Engineer: The target is DNA-directed RNA polymerases I, II, and III subunit RPABC3, from Pelagomonadales.

Target sequence: MAGVVFQDDFEVAQINPEGAKFEKVNRLVCKGVVYEIEFLIDVNSELFECEEGDKLTVALATSLSVDGVSEAKAIDYARGAKASLLDQFDYAMHGTVYKFEHVKDTKVEAYVSHGGLLARFRGDQRHLKKLKVDAEVYTLLRKGSA

Starting binder: GEEEKARELFKLALEELAKLEFNSEFSFEETRGNLFSIILKLAKELGYSPSIAADAYKVFEEFFKDEEEFIKFKKKNLGEIVEELFEKFKELSQ

Predicted structure:
Amino acid sequence: MAGVVFQDDFEVAQINPEGAKFEKVNRLVCKGVVYEIEFLIDVNSELFECEEGDKLTVALATSLSVDGVSEAKAIDYARGAKASLLDQFDYAMHGTVYKFEHVKDTKVEAYVSHGGLLARFRGDQRHLKKLKVDAEVYTLLRKGSA
Amino acid sequence: GEEEKARELFKLALEELAKLEFNSEFSFEETRGNLFSIILKLAKELGYSPSIAADAYKVFEEFFKDEEEFIKFKKKNLGEIVEELFEKFKELSQ
């Protein structure tokens, strides 16, 4: 288990349900396929195209190394032979977990900001407990269609 | 080599960011929010390894530590910015 602190499958339920806030940004509202997790994410619409009903695999990772944890200092100079999580996903953003709140019972909400592009996860704490406030994460998306 | 691939990514990524600003300099938040996804997309289109995209991104991110550094950076023309990023990349690649 590399630096992946969250991974699950989702279905895009709505796109921009309250209207588009920014040109070239779509807000996706998704529902967990396996677990009951609500997921909202802002994506660059020119770089990531999807439709309502599409399936997504979503991961949050503290490191892009397949077998490592986030490395604080170094550009990884040995690239040619080493696998990267980026090979498994179609779209990625880098951000910070800035809020983690208890909502009701065992439900929590976790928030990630990618320079103003938001992601929010709401679900049972057992699925989200590895997300820590102030942690830098990579948010990785892959379409599951086809 | 890999250094020239990184240089190409710096140039192309800055050009894409400039398009988002429509006749103006790109903002701090737009730079940070879109940067990694743009670099990764460009690397894939050019047939470059995602690893070089991640390395290029780390150089960019270090350059934009906070808004004060971004403002100093924004006073430069595109060519100067590309050269500074490339020199930093070479330093970190040793």

All structures and binding effects here are computed, not measured.

Would the binder variant with Leu40Ile in helix 2 and Val59Arg in helix 3 be a stronger or a weaker candidate for binding the target?

Analyst: Weaker, by prediction, so the starting design remains the incumbent. Leu40 rests against the target's Leu86, and Val59 grazes its Ile75. The variant has no reliable modelled placement, so its contacts are unknown. Branching near the backbone at 40 or a long charged chain at 59 could disturb these nonpolar contacts, but neither is isolated.

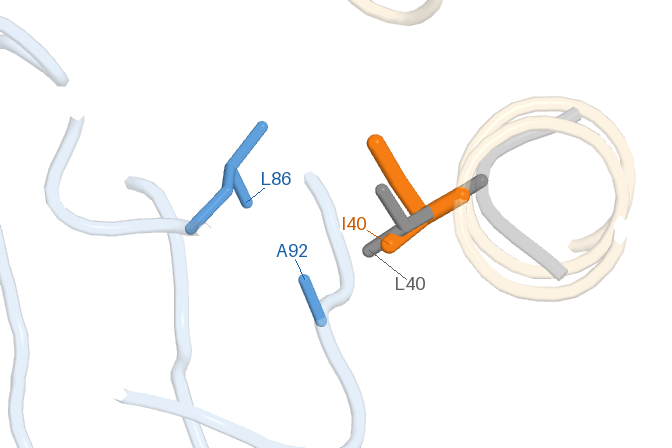
Leu40Ile near the target's Leu86 and Ala92, with the old side chain gray, the new one orange and target residues blue. The close-ups each come from a single predicted structure, whose polar contacts are dashed; the discussion ignores those that don't recur across predictions.

Engineer: What is the predicted binding consequence of Phe36Leu, in helix 2?

Analyst: Improvement, and it becomes the incumbent. Phe36 lies against the target's Leu86, Ala92, Met93 and Tyr138, while leucine keeps only Ala92 and Tyr138. However, the binder's Ser37 gains a backbone-to-backbone hydrogen bond with Ala92, Leu40 reaches the target's Tyr91, and Lys44 forms a salt bridge with its Asp90. The smaller side chain probably lets helix 2 settle against this strand.

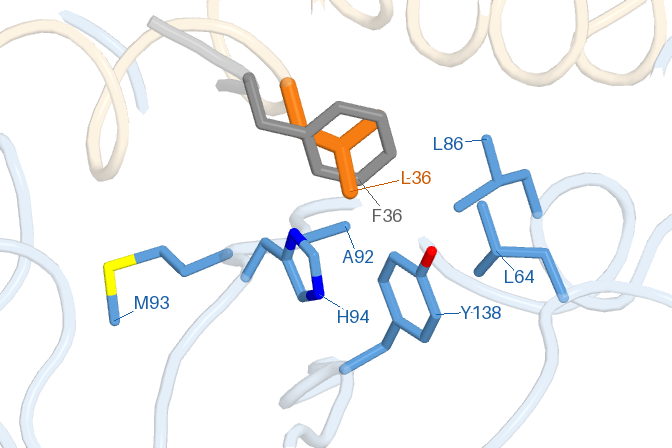
Phe36Leu with the target's Leu86, Ala92, Met93 and Tyr138.

Engineer: Does the variant with Ser37Ala, Asp55Ala and Ser93Val retain less affinity than the incumbent?

Analyst: No, it is predicted to hold more, and all three carry forward. Ala37 preserves the serine's contacts. In helix 3, Asp55 hydrogen-bonds to the target's backbone from Asp76 to Ala78, whereas alanine nestles against Ala74, Tyr77 and Ala78. In helix 5, Ser93 makes a backbone hydrogen bond with the target's Arg79, and valine packs against Ala74, Ile75 and Ala78. This largely nonpolar target helix may prefer nonpolar partners, though the credit cannot be divided.

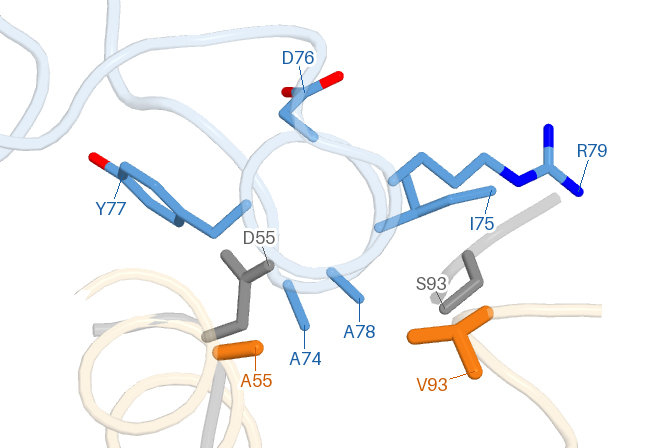
Asp55Ala and Ser93Val beside the target's Ala74, Ile75, Tyr77 and Ala78.

Engineer: Would Ala37Gln with Leu40Gln, both in helix 2, make a stronger or a weaker candidate?

Analyst: Weaker, the prediction suggests, so neither stays. Gln37 hydrogen-bonds to the target's Tyr91 but loses alanine's backbone bond with Ala92. Gln40 bonds to that Ala92 backbone instead, giving up leucine's packing on the target's Leu86 and Tyr91. Amides are costly to strip of water, and the new bonds may not repay that cost.

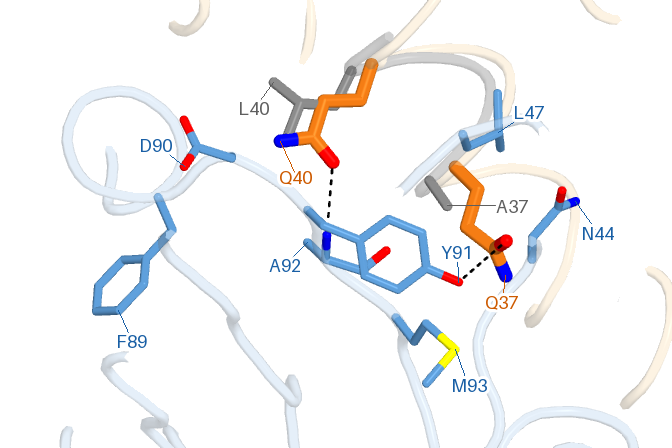
Ala37Gln and Leu40Gln near the target's Leu47, Tyr91, Ala92 and Met93.

Engineer: How would you sum up the predicted effect of Lys44Arg in helix 2 plus Ser51Gly, Ala53Phe and Ala55Pro in helix 3?

Analyst: Decline, and a large one. The incumbent stands. Arg44 keeps the salt bridge to the target's Asp90 but loses lysine's hydrogen bond to the Phe89 backbone. Gly51 gains a backbone bond with the target's Asp87, Phe53 finds no lasting partner, and Pro55 loses the target's Ala78. Glycine and proline both tend to destabilize helices, a plausible but unseparated cause.

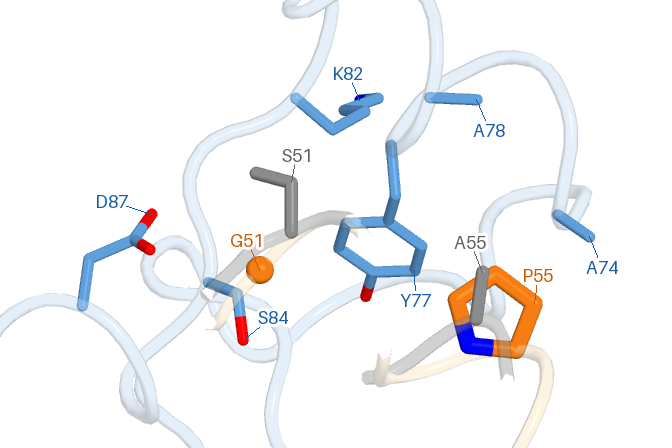
Ala55Pro and Ser51Gly with the target's Ala74, Tyr77, Ala78 and Asp87.

Engineer: Does Arg32His, in helix 2, retain less affinity than the incumbent?

Analyst: No, predicted affinity is about the same, and Arg32 stays. Arginine's salt bridge to the target's Glu136 gives way to a hydrogen bond and packing with its His94. Either the trade is even or this position contributes little.

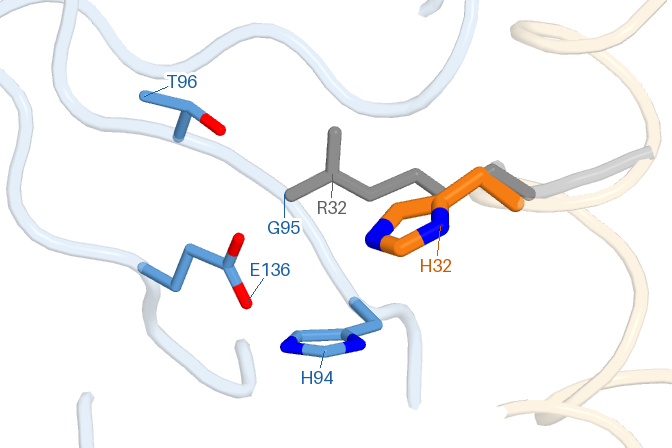
Arg32His near the target's His94 and Glu136.

Engineer: Would Lys58Ile with Glu61Lys, in helix 3, be a stronger or a weaker candidate?

Analyst: Stronger, as modelled, and this is the new incumbent. Ile58 gives up lysine's salt bridge to the target's Glu71 and hydrogen bond to Tyr138, but packs against Glu71, Ala74 and Tyr77. Glu61, though hydrogen-bonded to the target's His94, sits near the like charges of Glu71 and Glu136. Lys61 removes that repulsion, leans on His94 and bonds to Tyr138. Charge relief, nonpolar packing or both could explain the gain.

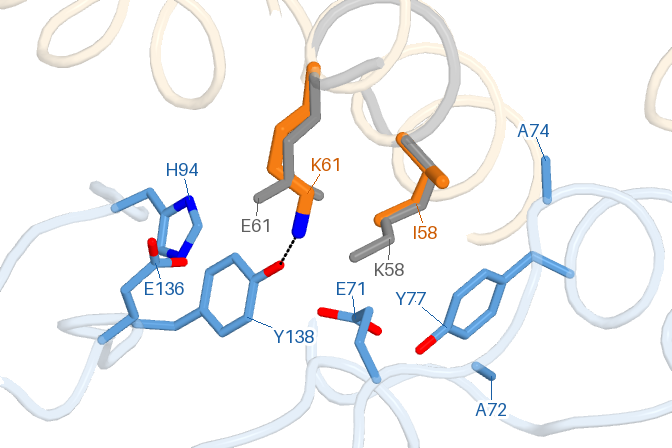
Lys58Ile and Glu61Lys among the target's Glu71, Ala74, Tyr77, His94, Glu136 and Tyr138.

Engineer: Give me a verdict on the predicted consequence of Lys19Arg, Phe22Gly, Asn23Lys and Glu30Gln.

Analyst: Improvement, so all four join the incumbent. Position 19, in helix 1, only brushes the target's Lys24 with either side chain. Loop positions 22 and 23 have no stable partner before or after, and Gln30, in helix 2, loses a faint touch on the target's Gly115. The contacts do not explain this gain.

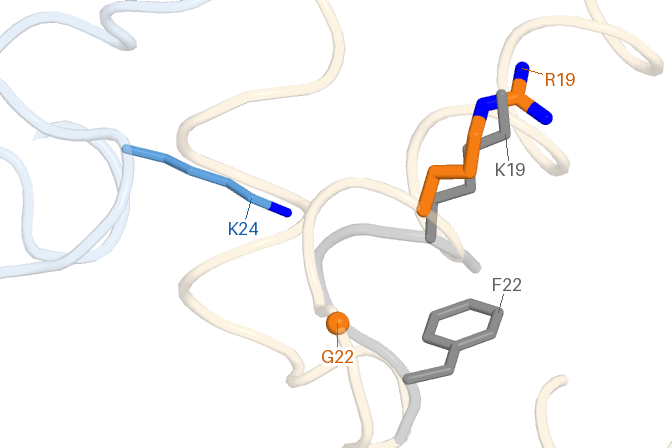
Lys19Arg and Phe22Gly, with the target's Lys24.

Engineer: Does Ala55Met, in helix 3, retain less affinity than the incumbent?

Analyst: Yes, it is predicted to retain less, so alanine stays. Methionine meets the same target residues, Ala74 and Ala78, while the binder's Ile58 loses the target's Glu71. Polar bonds gained elsewhere do not compensate. The extra bulk may nudge the facing helices out of their close fit.

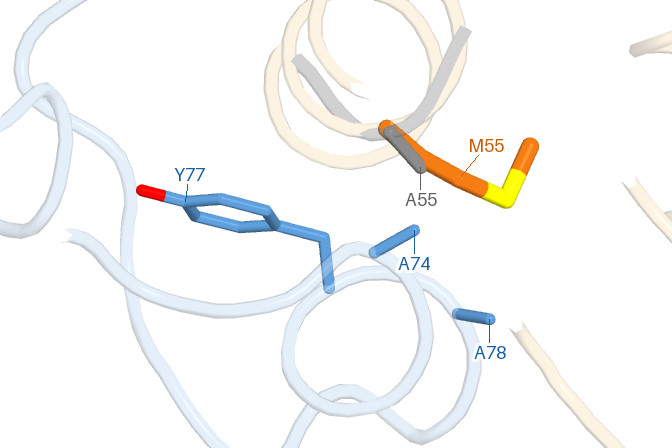
Ala55Met facing the target's Ala74, Tyr77 and Ala78.

Engineer: Would Glu3Phe, in helix 1, be a stronger or a weaker candidate?

Analyst: Weaker, according to the prediction, and it is dropped. Neither side chain has a consistent target contact. Elsewhere, the binder's Asn34 loses its hydrogen bond to the target's Asn44, while binder Arg32 and Lys61 gain salt bridges. Any effect appears indirect, and the contacts offer no clear cause.

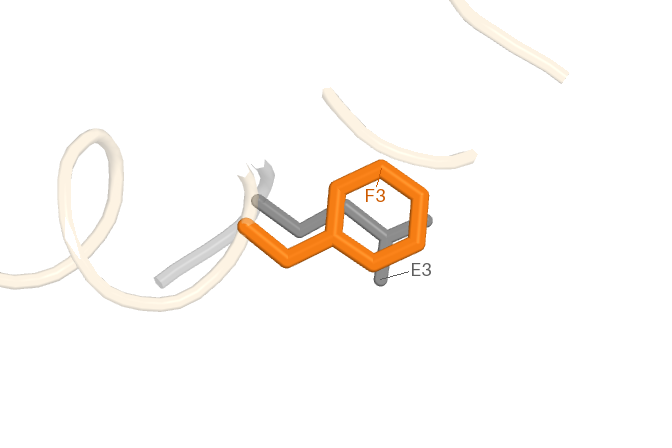
Glu3Phe, with no target residue close enough to be drawn.

Engineer: Briefly, what is predicted for Glu29Asn, Leu36Phe and Ala37Val in helix 2, with Ser51Ala in helix 3?

Analyst: A steep decline, leaving the incumbent in place. Asn29 loosens contact with the target's Gly115, and position 51 stays marginal. Phe36 reaches the target's Leu64 and Leu86 but loses Met93. Val37 adds the target's Leu47 but forfeits the backbone bond to Ala92, and the binder's Leu40 leaves Tyr91. Bulk at 36 and 37 may prop helix 2 off the strand, consistent with the earlier Phe36Leu result, though no mutation is isolated here.

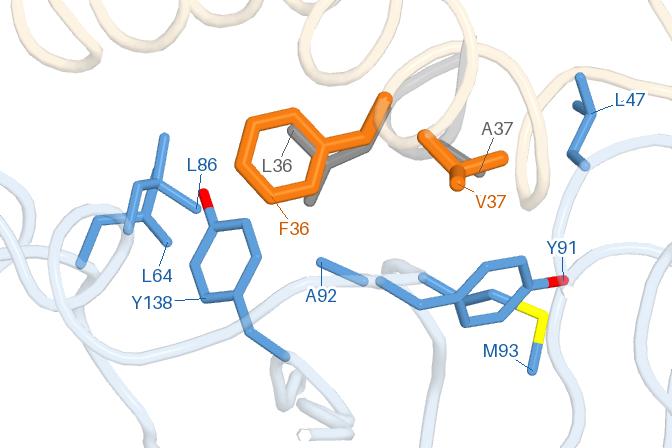
Leu36Phe and Ala37Val with the target's Leu47, Leu64, Leu86, Tyr91 and Ala92.

Engineer: Does Leu20Gln in helix 1 with Tyr57Phe in helix 3 retain less affinity than the incumbent?

Analyst: Yes, less is predicted, so neither is kept. Leu20 only skims the target, whereas glutamine hydrogen-bonds to its Asn44 and Glu46. Phe57 still packs against the target's His94 and Tyr138 but lacks the hydroxyl that bonds to His94. This variant alone cannot say which mutation is responsible.

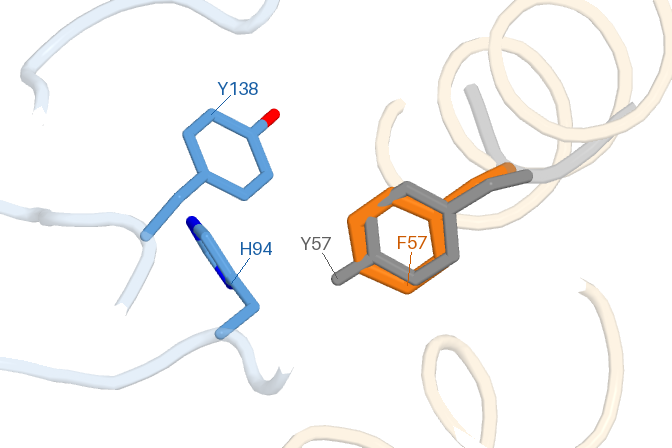
Tyr57Phe beside the target's His94 and Tyr138.

Engineer: Would Leu20Gln and Tyr57Phe together with Arg32Lys be a stronger or a weaker candidate?

Analyst: Weaker than the incumbent, as computed, and it is set aside. Gln20 now merely grazes the target's Asn44, and Lys32 loses arginine's light touch on His94. Phe57 again packs without the hydrogen bond, and the binder's Asn34 loses its bond to Asn44. The lysine offers no apparent rescue.

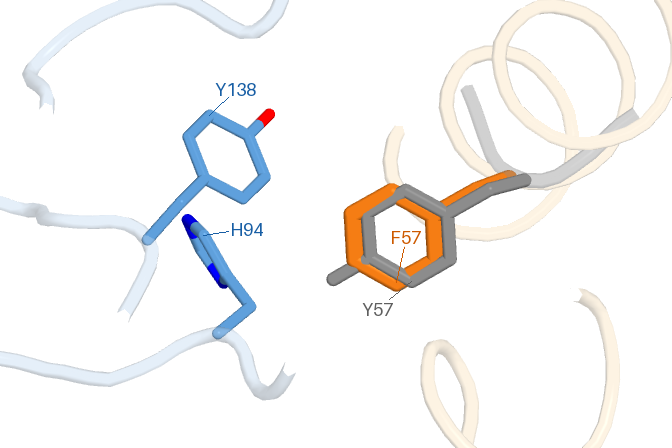
Tyr57Phe with the target's His94 and Tyr138.

Engineer: What is the predicted consequence of Tyr57Phe alone?

Analyst: None, or nearly so, and Tyr57 stays. The ring keeps its place against the target's His94 and Tyr138, so the lost hydrogen bond seems dispensable. That points to Leu20Gln, alone or in combination, in the previous two declines. Leucine may support the binder's own fold.

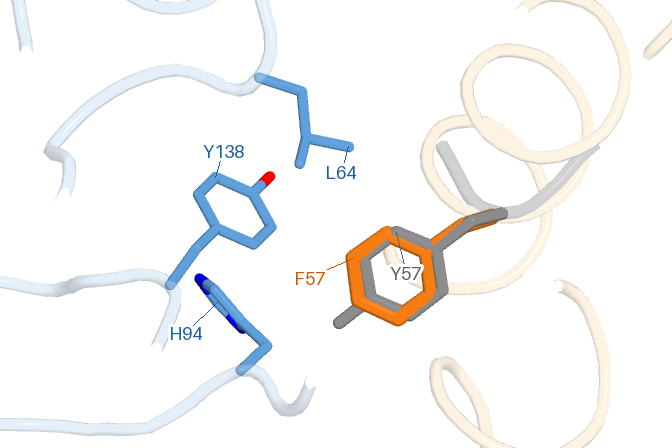
Tyr57Phe near the target's Leu64, His94 and Tyr138.

Engineer: Does the variant with Arg32Leu, Tyr57Arg and, in helix 5, Phe89Met retain less affinity than the incumbent?

Analyst: Yes, far less by prediction, so none carries forward. No dependable arrangement of the complex emerges. In the incumbent, Arg32 and Phe89 only brush the target's His94 and Ala78, respectively, while Tyr57 packs against His94 and Tyr138. Losing that ring is a reasonable suspect, but the other mutations may contribute.

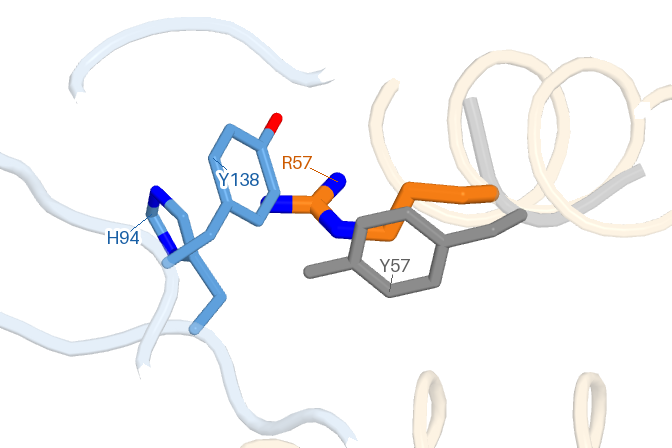
Tyr57Arg with the target's His94 and Tyr138.

Engineer: Would Leu20Glu, Asn34Glu and Ala55Asp make a stronger or a weaker candidate?

Analyst: Weaker, the prediction says, and the incumbent holds. Glu20 gains a salt bridge to the target's Lys24 but approaches the negative Glu46. Glu34, in helix 2, keeps the bond to the target's Asn44 and adds Leu117. Asp55 loses alanine's snug fit against the target's Ala74 and Ala78, and both Ala54 and Ile58 of the binder lose the target's Tyr77. A charge at 55 probably disrupts this patch, although replacing Leu20 may also cost.

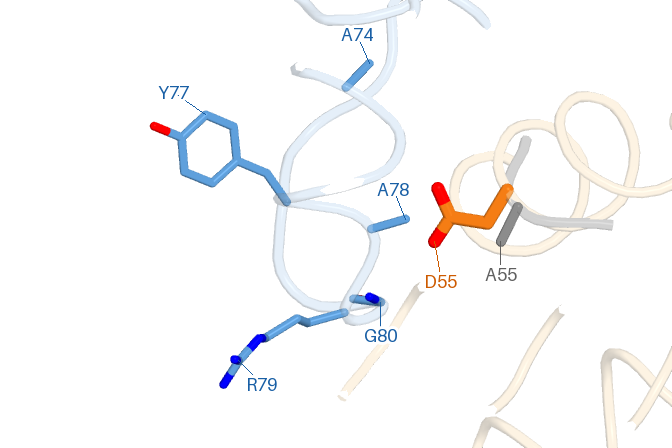
Ala55Asp near the target's Ala74, Tyr77, Ala78 and Arg79.

Engineer: Which design comes out best overall?

Analyst: The one carrying Lys19Arg, Phe22Gly, Asn23Lys, Glu30Gln, Phe36Leu, Ser37Ala, Asp55Ala, Lys58Ile, Glu61Lys and Ser93Val. It is predicted to bind far better than the start, with a confidently modelled interface.

Its sequence: GEEEKARELFKLALEELARLEGKSEFSFEQTRGNLLAIILKLAKELGYSPSIAAAAYIVFKEFFKDEEEFIKFKKKNLGEIVEELFEKFKELVQ

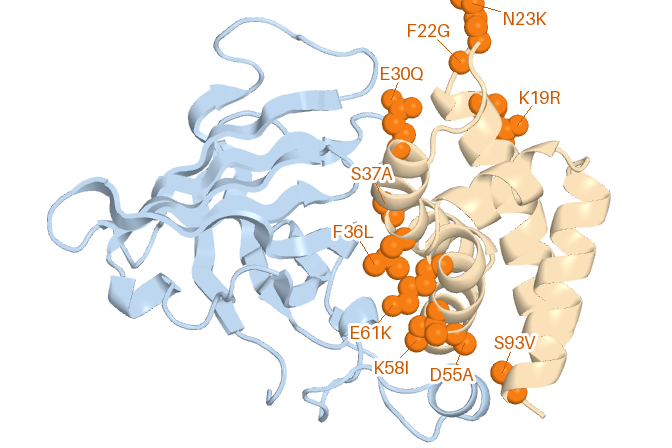
The whole final complex, with the target pale blue, the binder pale orange and side chains that differ from the start as orange spheres.

Engineer: What does this target want from a binder?

Analyst: The predictions favor close, mostly nonpolar packing on two surfaces. Along the target's strand from Asp90 to His94, they favor leucine over phenylalanine at binder position 36, a small residue at 37 that permits the backbone bond to Ala92, leucine at 40, and lysine at 44 opposite Asp90. Against the target's helix around Ala74 to Ala78, they favor alanine at binder position 55 and compact nonpolar residues such as Ile58 and Val93. Binder position 57 suits an aromatic ring, with or without a hydroxyl, and 61 suits lysine near the target's Glu71 and Glu136. Several of these preferences rest on grouped mutations.

The predictions discourage bulk at binder positions 36, 37 and 55, polar replacements at 20 and 40, and probably charge at 55 or helix breakers in helix 3. They give little reason to trade a close fit for extra hydrogen bonds or salt bridges.